Student: The target is shikimate kinase from Actinomycetes: MGEPATDAWTGPMAWTGPMVVLVGAPGAGKTTVGTQLARRWGVGFRDTDADIEAALGTTVADIFLDHGEEYFRLAERRAVAAALADHRGVLALGGGAVLDAENRTLLAGHRVVYLEVGVSDAVRRVGLARDRPLLVEGPRTRLAALLRARRPLYAEVATVVIDTAGHEPDEVTDLLAAALGPLLAGGSEPDEAADAAGGSEPDEAADAAGGSEPDEAADAAGGKR

The starting design is a 63-residue minibinder: MDDKLIIELKQPLKSGGKKGSLIIELRKTENGKYYLKFDKDFKVPVTKENISEKLSKFLNVIK

Predicted starting complex, target first:
């Protein structure tokens, strides 16, 4: 009878959902940070916007223009459900996925990381300030309104929030890996059944993130007789 | 107290009180130093390199 992890979603049965789910507004860095985390942990990266684009054969922007938001949200709902069921690595959701109450319900029990971004950083990162002429309200005002409207929904689903303001993606990745590592490892220590270091690193210098702790398995007090 | 909140973790309570969660914060001082804050009372200085270790020790204590 193994002890359960500290997280509800890592109970006795193998967890079948994503290792972490990233949410946040456009420009928050979900793809960059998500890809870096996935590489660091030796797992795959998946993005529901990319899933929708592949399924429909066109870009999210064109789907909005050609079919409207309601159509996109229905496709998004399917993509989110499928990815939560199928993907084991790092999963990024599109910025508006949290608008759908059923998506928020499905996120319950998952480890959800909200990458929080300030308006100025978001505007710069999505390229709206660089080469788009002024629209009716301007890109900063529209993005600020979007952030204000969606922030409570991101906060509702998140079990982890990181403020990305003033941090480069590499630093965000480092901080998240450090904070999440203990939670992903079942809440503290390597499983004794896993034996510790020297393990089987799949493909990267993988295990770099502290997977090879020397000798902890040699802990004296807890030895069974 | 005006330190910058970098990461907020909502750690659910294991024995399922109501909607109780332990709030763990990674914060950064004006001088660029990091610390973990557990609820409102307890701060532990950390570095980027030992956040995982310090957090693991705390989680083991409260399990």
């Amino acid at each position: 009878m193994g002890e359960p992890a500290t997280d509800a979603w890592t109970g006795p049965m193998a967890w079948t959902g994503p290792m972490v789910v990233l949410v946040g507004a456009p420009g928050a860095g979900k793809t960059t940070v998500g890809t870096q985390l996935a590489r660091r942990w030796g797992v795959g990266f998946r993005d529901t916007d990319a899933d929708i684009e592949a399924a429909l054969g066109t870009t999210v922007a064109d789907i909005f223009l050609d079919h409207g938001e309601e159509y996109f949200r229905l496709a998004e709902r399917r993509a989110v459900a499928a990815a939560l069921a199928d993907h084991r690595g790092v999963l990024a959701l599109g910025g508006g996925a949290v608008l759908d109450a059923e998506n928020r319900t499905l996120l319950a029990g998952h480890r959800v990381v909200y990458l929080e971004v300030g308006v100025s950083d978001a505007v710069r990162r999505v390229g709206l300030a660089r080469d788009r002429p002024l629209l009716v309200e301007g890109p900063r005002t529209r993005l600020a309104a979007l952030l204000r409207a969606r922030r409570p929904l991101y906060a509702e689903v998140a079990t982890v929030v990181i403020d990305t303001a003033g941090h480069e993606p590499d630093e965000v990745t480092d901080l998240l890996a450090a904070a999440l590592g203990p939670l992903l490892a079942g809440g503290s220590e390597p499983d004794e059944a896993a034996d510790a270091a020297g393990g089987s690193e799949p493909d990267e210098a993988a295990d770099a993130a502290g997977g090879s702790e020397p000798d902890e398995a040699a802990d004296a007090a807890g030895g069974k007789r | 107290m005006d330190d910058k909140l970098i990461i907020e973790l909502k750690q659910p309570l294991k024995s399922g009180g109501k909607k109780g969660s332990l709030i763990i914060e990674l914060r950064k001082t004006e001088n660029g130093k990091y610390y973990l804050k557990f609820d409102k009372d307890f701060k532990v200085p950390v570095t980027k390199e030992n956040i995982s270790e310090k957090l693991s020790k705390f989680l083991n204590v409260i399990k």

Where do they meet?

Tutor: Every structure and outcome here is computed, and none of these binders has been made or measured. The binder's first strand pairs with the target's backbone at Thr159, Val161 and Asp163. Alongside it, the binder's helix rests against target Ala178, Ala179 and Pro182.

Student: Tell me if L55I compromises binding.

Tutor: It doesn't; predicted binding is far stronger, and this variant becomes the parent, the design that further substitutions build on. Both side chains reach from the binder's helix to target Ala179 and Pro182. The pose shifts, so isoleucine's branch near the backbone may fit that surface more snugly.

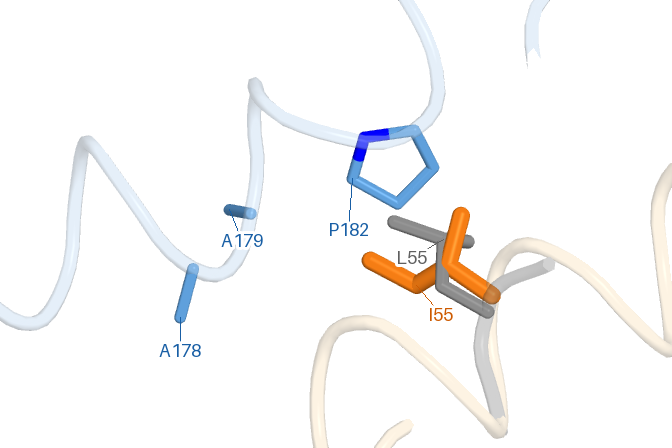
L55I near target Ala178, Ala179 and Pro182, with the old binder laid onto the new pose (old side chain gray, new orange, target residues blue). Here and below, any dashes link polar atoms that lie close in one sampled model; the description keeps to bonds found in a majority of the models.

Student: Does S52V/S56Q/K63H make the binder stick better?

Tutor: No, it makes predicted binding much worse, with no reliable pose. In the parent, helix residue Ser52 hydrogen-bonds to the backbone of target Ala178, Ser56 grazes target Pro182, and terminal Lys63 touches target Glu189. Valine lacks serine's hydroxyl, a plausible cost, though any of the substitutions could contribute.

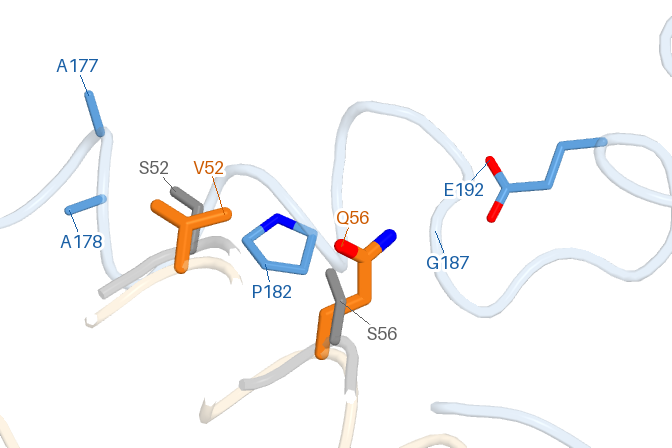
S52V and S56Q, with target residues including Ala178 and Pro182.

Student: True or false: L9F/L26F/K63T strengthens binding.

Tutor: False; modelled binding gets far weaker, and no convincing complex emerges. The parent's first-strand Leu9 nestles against target Val160 and Leu183, second-strand Leu26 skims target Leu175, and Lys63 meets target Glu189. The phenylalanine rings may be too bulky, but their effects can't be separated from that of K63T.

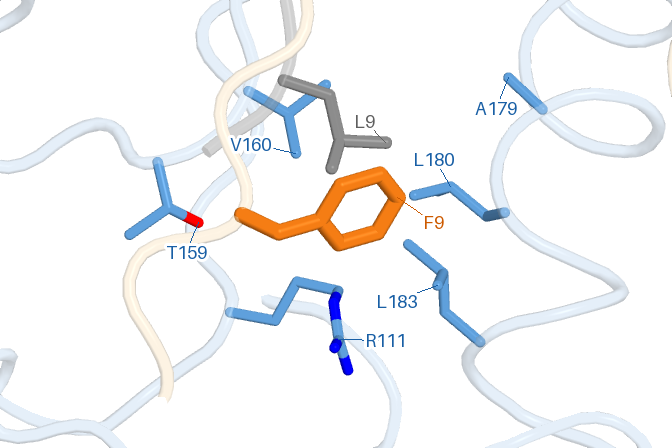
L9F laid onto the parent's pose, near target Val160, Ala179 and Leu183.

Student: I'm deciding whether to order K19P/F42T. Does it bind better or worse than the parent?

Tutor: Better; binding is expected to improve, and both substitutions carry forward. These positions, in the binder's second and fourth strands, have no lasting target contact before or after. The pose shifts, but the contacts don't explain the gain.

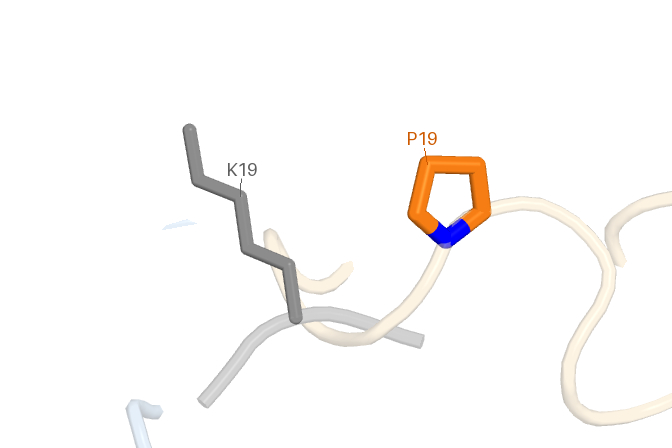
K19P, with the old binder laid onto the new pose and no target residue close enough to draw.

Student: Compare I6Q with the parent: which binds more tightly?

Tutor: The parent, by a wide predicted margin. Its first-strand Ile6 forms a backbone hydrogen bond with target Asp163, while the variant can't be placed with confidence. Glutamine has the same backbone groups, so isoleucine may help by holding the strand in shape.

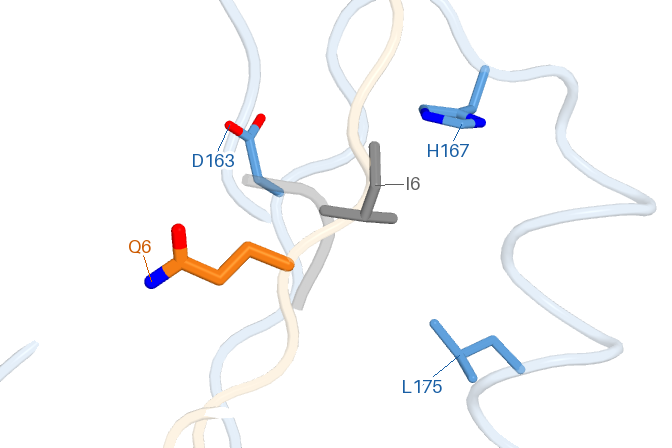
I6Q beside target Asp163, His167 and Leu175.

Student: Predict the outcome of Q11L/G16S/N31D on complex formation.

Tutor: It is predicted to be essentially unaffected, so the parent stays. First-strand Gln11 brushes target Arg111, whereas leucine leans on target Leu183 in a shifted pose. Binder loop positions 16 and 31 hold no steady contact either way. A new hydrophobic contact need not bring a net gain.

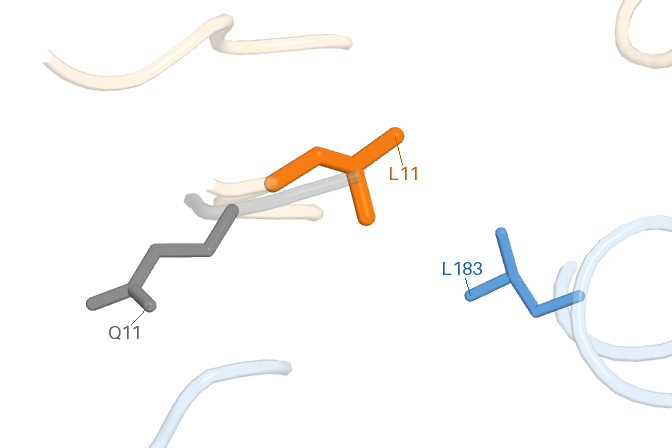
Q11L beside target Leu183, with the old binder laid onto the new pose.

Student: Tell me if Y34R/F38R/S52R compromises binding.

Tutor: Yes, computed binding is severely compromised, and the binder sits differently. Third-strand Tyr34 hydrogen-bonds to target Glu171 and lies against target Leu175; arginine does neither. Binder Arg52 touches target Gly181 and Pro182 but loses serine's bond to target Ala178. Binder position 38 has no steady target contact in either design, though a charge there might disturb the fold. No single substitution can be blamed.

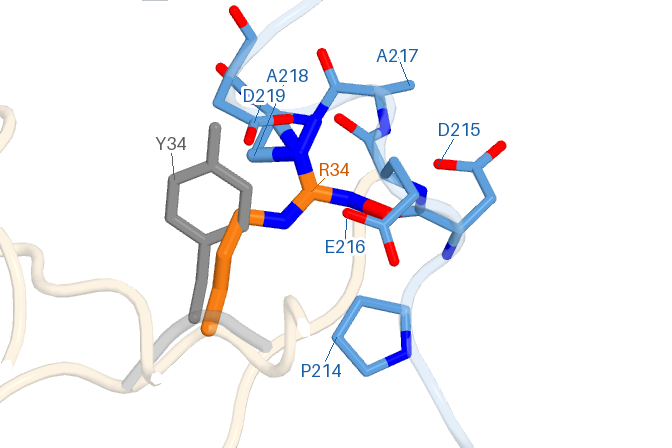
Y34R, with the old binder laid onto the new pose and target Pro214 through Asp219 drawn.

Student: Does I6Y/S15H help the binder stick?

Tutor: No, predicted binding is far worse. The parent's pairing of Ile6 with target Asp163 gives way to an uncertain pose. Binder Ser15, further along that strand, has no steady contact to lose. I6Q makes position 6 the likelier cause, without settling it.

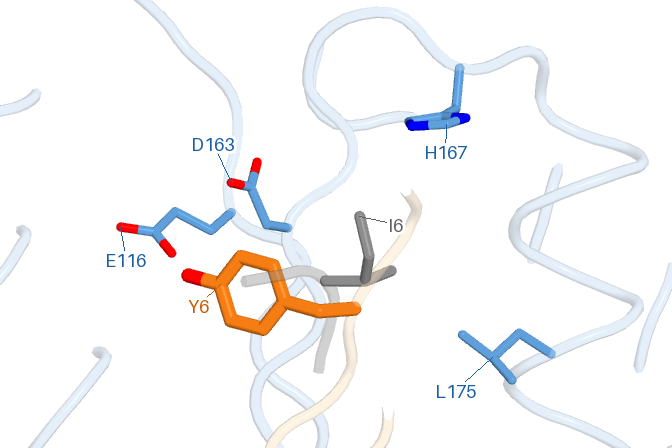
I6Y among target Glu116, Asp163, His167 and Leu175.

Student: True or false: I6H strengthens binding.

Tutor: False; it is predicted to get much weaker. There is no dependable pose in which to find the backbone bond to target Asp163. Like glutamine, histidine is more polar than isoleucine and lacks its beta branch, so it may support the strand less well.

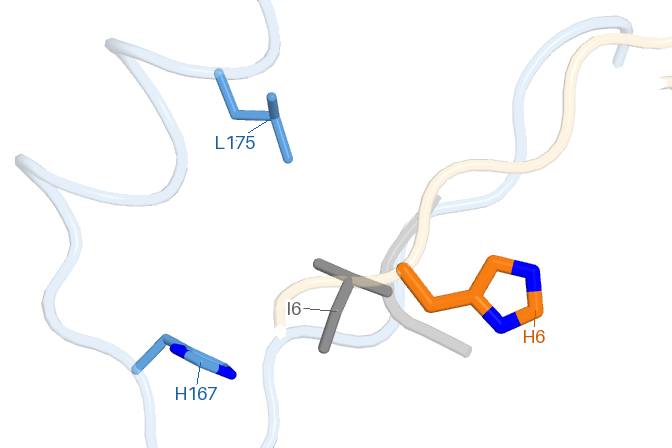
I6H next to target His167 and Leu175.

Student: If I order I55T, should I expect better or worse binding than the parent's?

Tutor: Worse; expected binding drops sharply, leaving no trustworthy pose. Threonine keeps the branched shape of binder Ile55 but is smaller and carries a hydroxyl. That suggests the contact with target Ala179 and Pro182 needs nonpolar bulk as well.

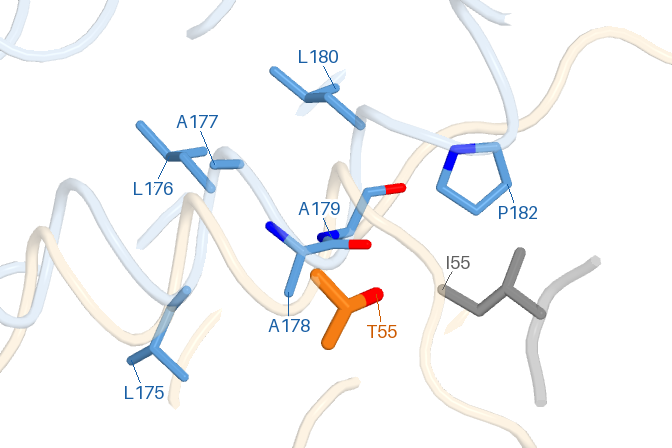
I55T laid onto the parent's pose, with target residues including Ala179 and Pro182.

Student: Which binds more tightly, I55Y or the parent?

Tutor: The parent, by far, in the predictions. Its Ile55 fits against target Ala179 and Pro182, while the variant finds no clear placement. Tyrosine's large ring probably overfills the space between the helices.

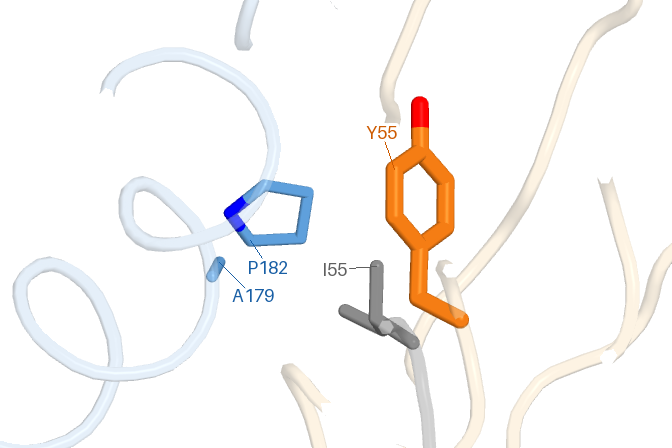
I55Y beside target Ala179 and Pro182.

Student: Predict how Q11M/K40H affects complex formation.

Tutor: It is predicted to be disfavoured. The pose shifts, and binder position 11 trades a glancing touch on target Arg111 for packing against target Trp9 and Leu183. Binder loop position 40 has no steady contact before or after. These contacts leave the loss unexplained.

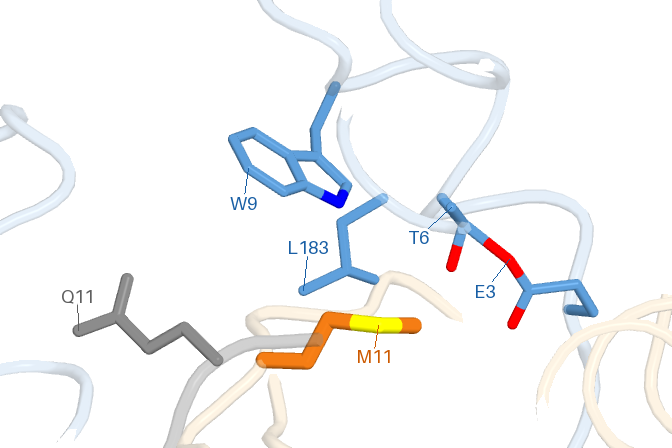
Q11M near target Trp9 and Leu183, with the old binder laid onto the new pose.

Student: Tell me if I6R compromises binding.

Tutor: Yes, predicted binding suffers, though less than with the other replacements here. The backbone bond to target Asp163 survives, but the pose shifts. Binder Lys4 switches its hydrogen bond from target Ala165 to His167, and binder Leu5 settles against target Ile162 and His167. Meanwhile binder Leu9 leaves target Leu183, and binder Tyr34 loses its bond to target Glu171. Those losses may outweigh the gains.

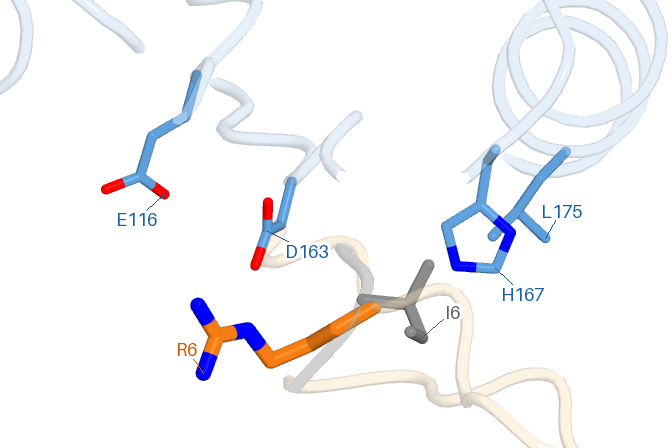
I6R with target Glu116, Asp163, His167 and Leu175.

Student: Does P12A make the binder stick better?

Tutor: No, modelled binding is much worse, and the pose becomes unreliable. The parent's Pro12, in the first strand, has no steady target contact, so contacts offer no explanation. Its ring may restrain the backbone in a way alanine cannot.

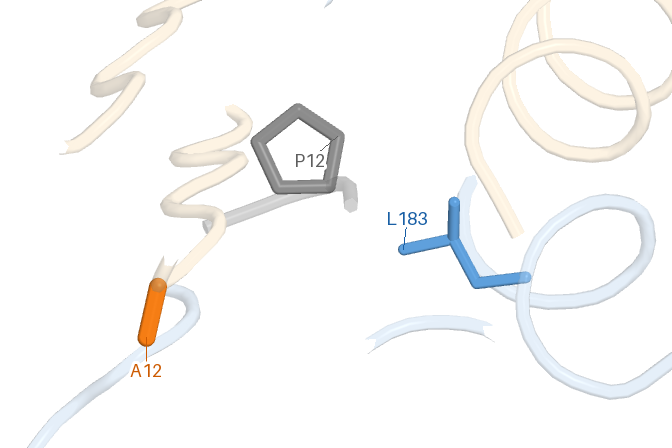
P12A laid onto the parent's pose, near target Leu183.

Student: True or false: L9M strengthens binding.

Tutor: True, predicted binding improves, making this the new parent. In a shifted pose, binder Met9 keeps leucine's contacts with target Val160 and Leu183 and also reaches target Ala179. Its longer, flexible chain seems to suit the gap between the target's strand and helix.

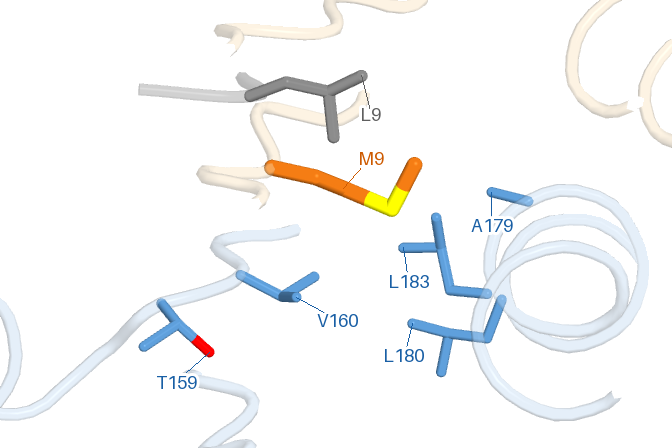
L9M among target residues including Val160, Ala179 and Leu183.

Student: I'm considering ordering K4R. Is it better or worse than the parent?

Tutor: Neither; computed binding is about the same, and the parent stays. First-strand Arg4 keeps lysine's hydrogen bond to the backbone of target Ala165, rests against that residue and adds a salt bridge to target Asp163. The pose shifts, bringing binder Lys48 against target Leu175. Competition from water may limit the bridge's value.

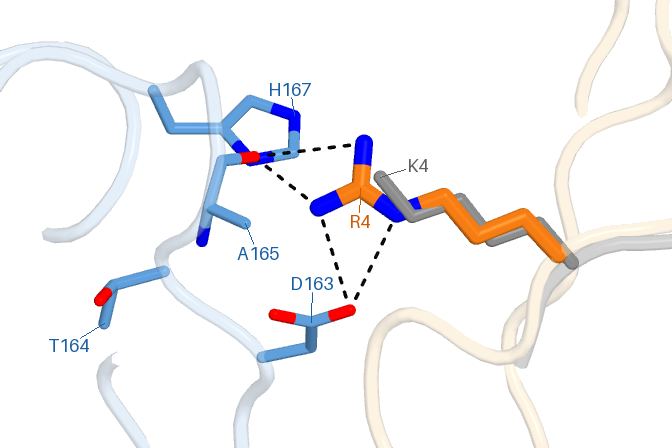
K4R beside target Asp163, Thr164, Ala165 and His167.

Student: Compare K4R/K37L/V61S with the parent: which binds more tightly?

Tutor: The variant is predicted to, and all three substitutions are kept. Binder Arg4 again adds the bridge to target Asp163 and retains the bond to target Ala165. Binder positions 37, in the third strand, and 61, in the helix, have no steady target contact before or after. Since K4R alone changes little, one or both presumably contribute, perhaps through the fold.

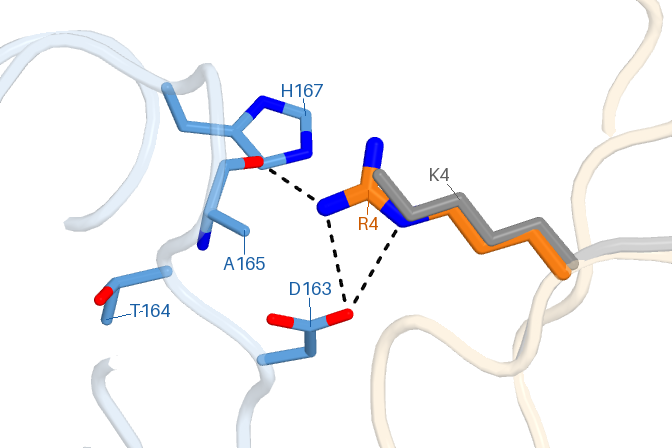
K4R in the combined variant, near target Asp163 and Ala165.

Student: Predict the outcome of M1S on complex formation.

Tutor: It is predicted to be strongly disfavoured. Neither residue at the binder's N-terminus holds on to the target, yet the pose shifts. Binder Arg4 exchanges its links to target Asp163 and Ala165 for a backbone hydrogen bond to target His167. Binder Leu5 meets target Ile162 and His167, and binder Met9 loses target Val160. Why the terminus has this effect is unclear.

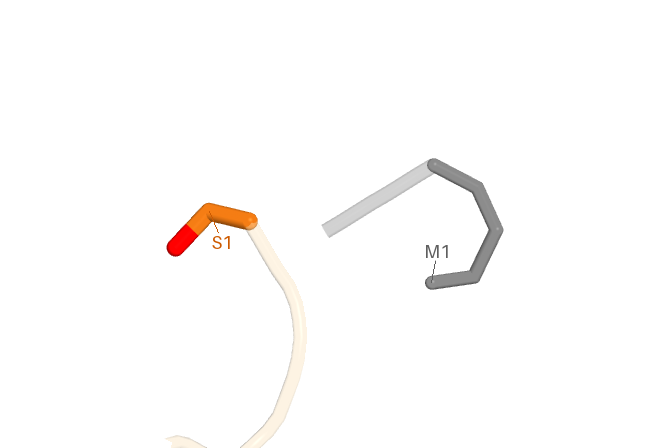
M1S, with the old binder laid onto the new pose and no target residue close enough to draw.

Student: Which design comes out best overall?

Tutor: The one carrying K4R/L9M/K19P/K37L/F42T/L55I/V61S, which has a confidently modelled interface and is predicted to bind far better than the start: MDDRLIIEMKQPLKSGGKPGSLIIELRKTENGKYYLLFDKDTKVPVTKENISEKISKFLNSIK

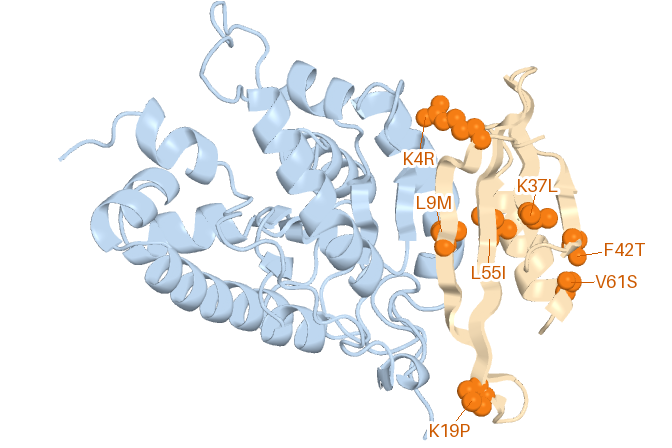
The whole final complex, with the target pale blue, the binder pale orange and side chains that differ from the start as orange spheres.

Student: So what does this target want from a binder?

Tutor: The predictions favour a strand whose Ile6, Glu8 and Lys10 pair through the backbone with target Asp163, Val161 and Thr159. Nonpolar side chains anchor it: Ile7 against target Ile162, Leu175 and Leu176, and flexible Met9 against target Val160, Ala179 and Leu183.

On the binder's helix, they favour Ile51 against target Ala178, a small hydrogen-bond donor at 52, and isoleucine at 55, where leucine, threonine and tyrosine all fare much worse. Binder Arg4 and Lys48 offer positive charges to target Asp163 and Glu171, although arginine at 4 on its own does about as well as lysine.

The predictions argue against replacing the binder's Ile6, Pro12 or Met1, even where a side chain appears to do little at the interface. Less certainly, because these appear only in combinations, they also discourage a ring at binder position 9 and the loss of Tyr34 or Ser52.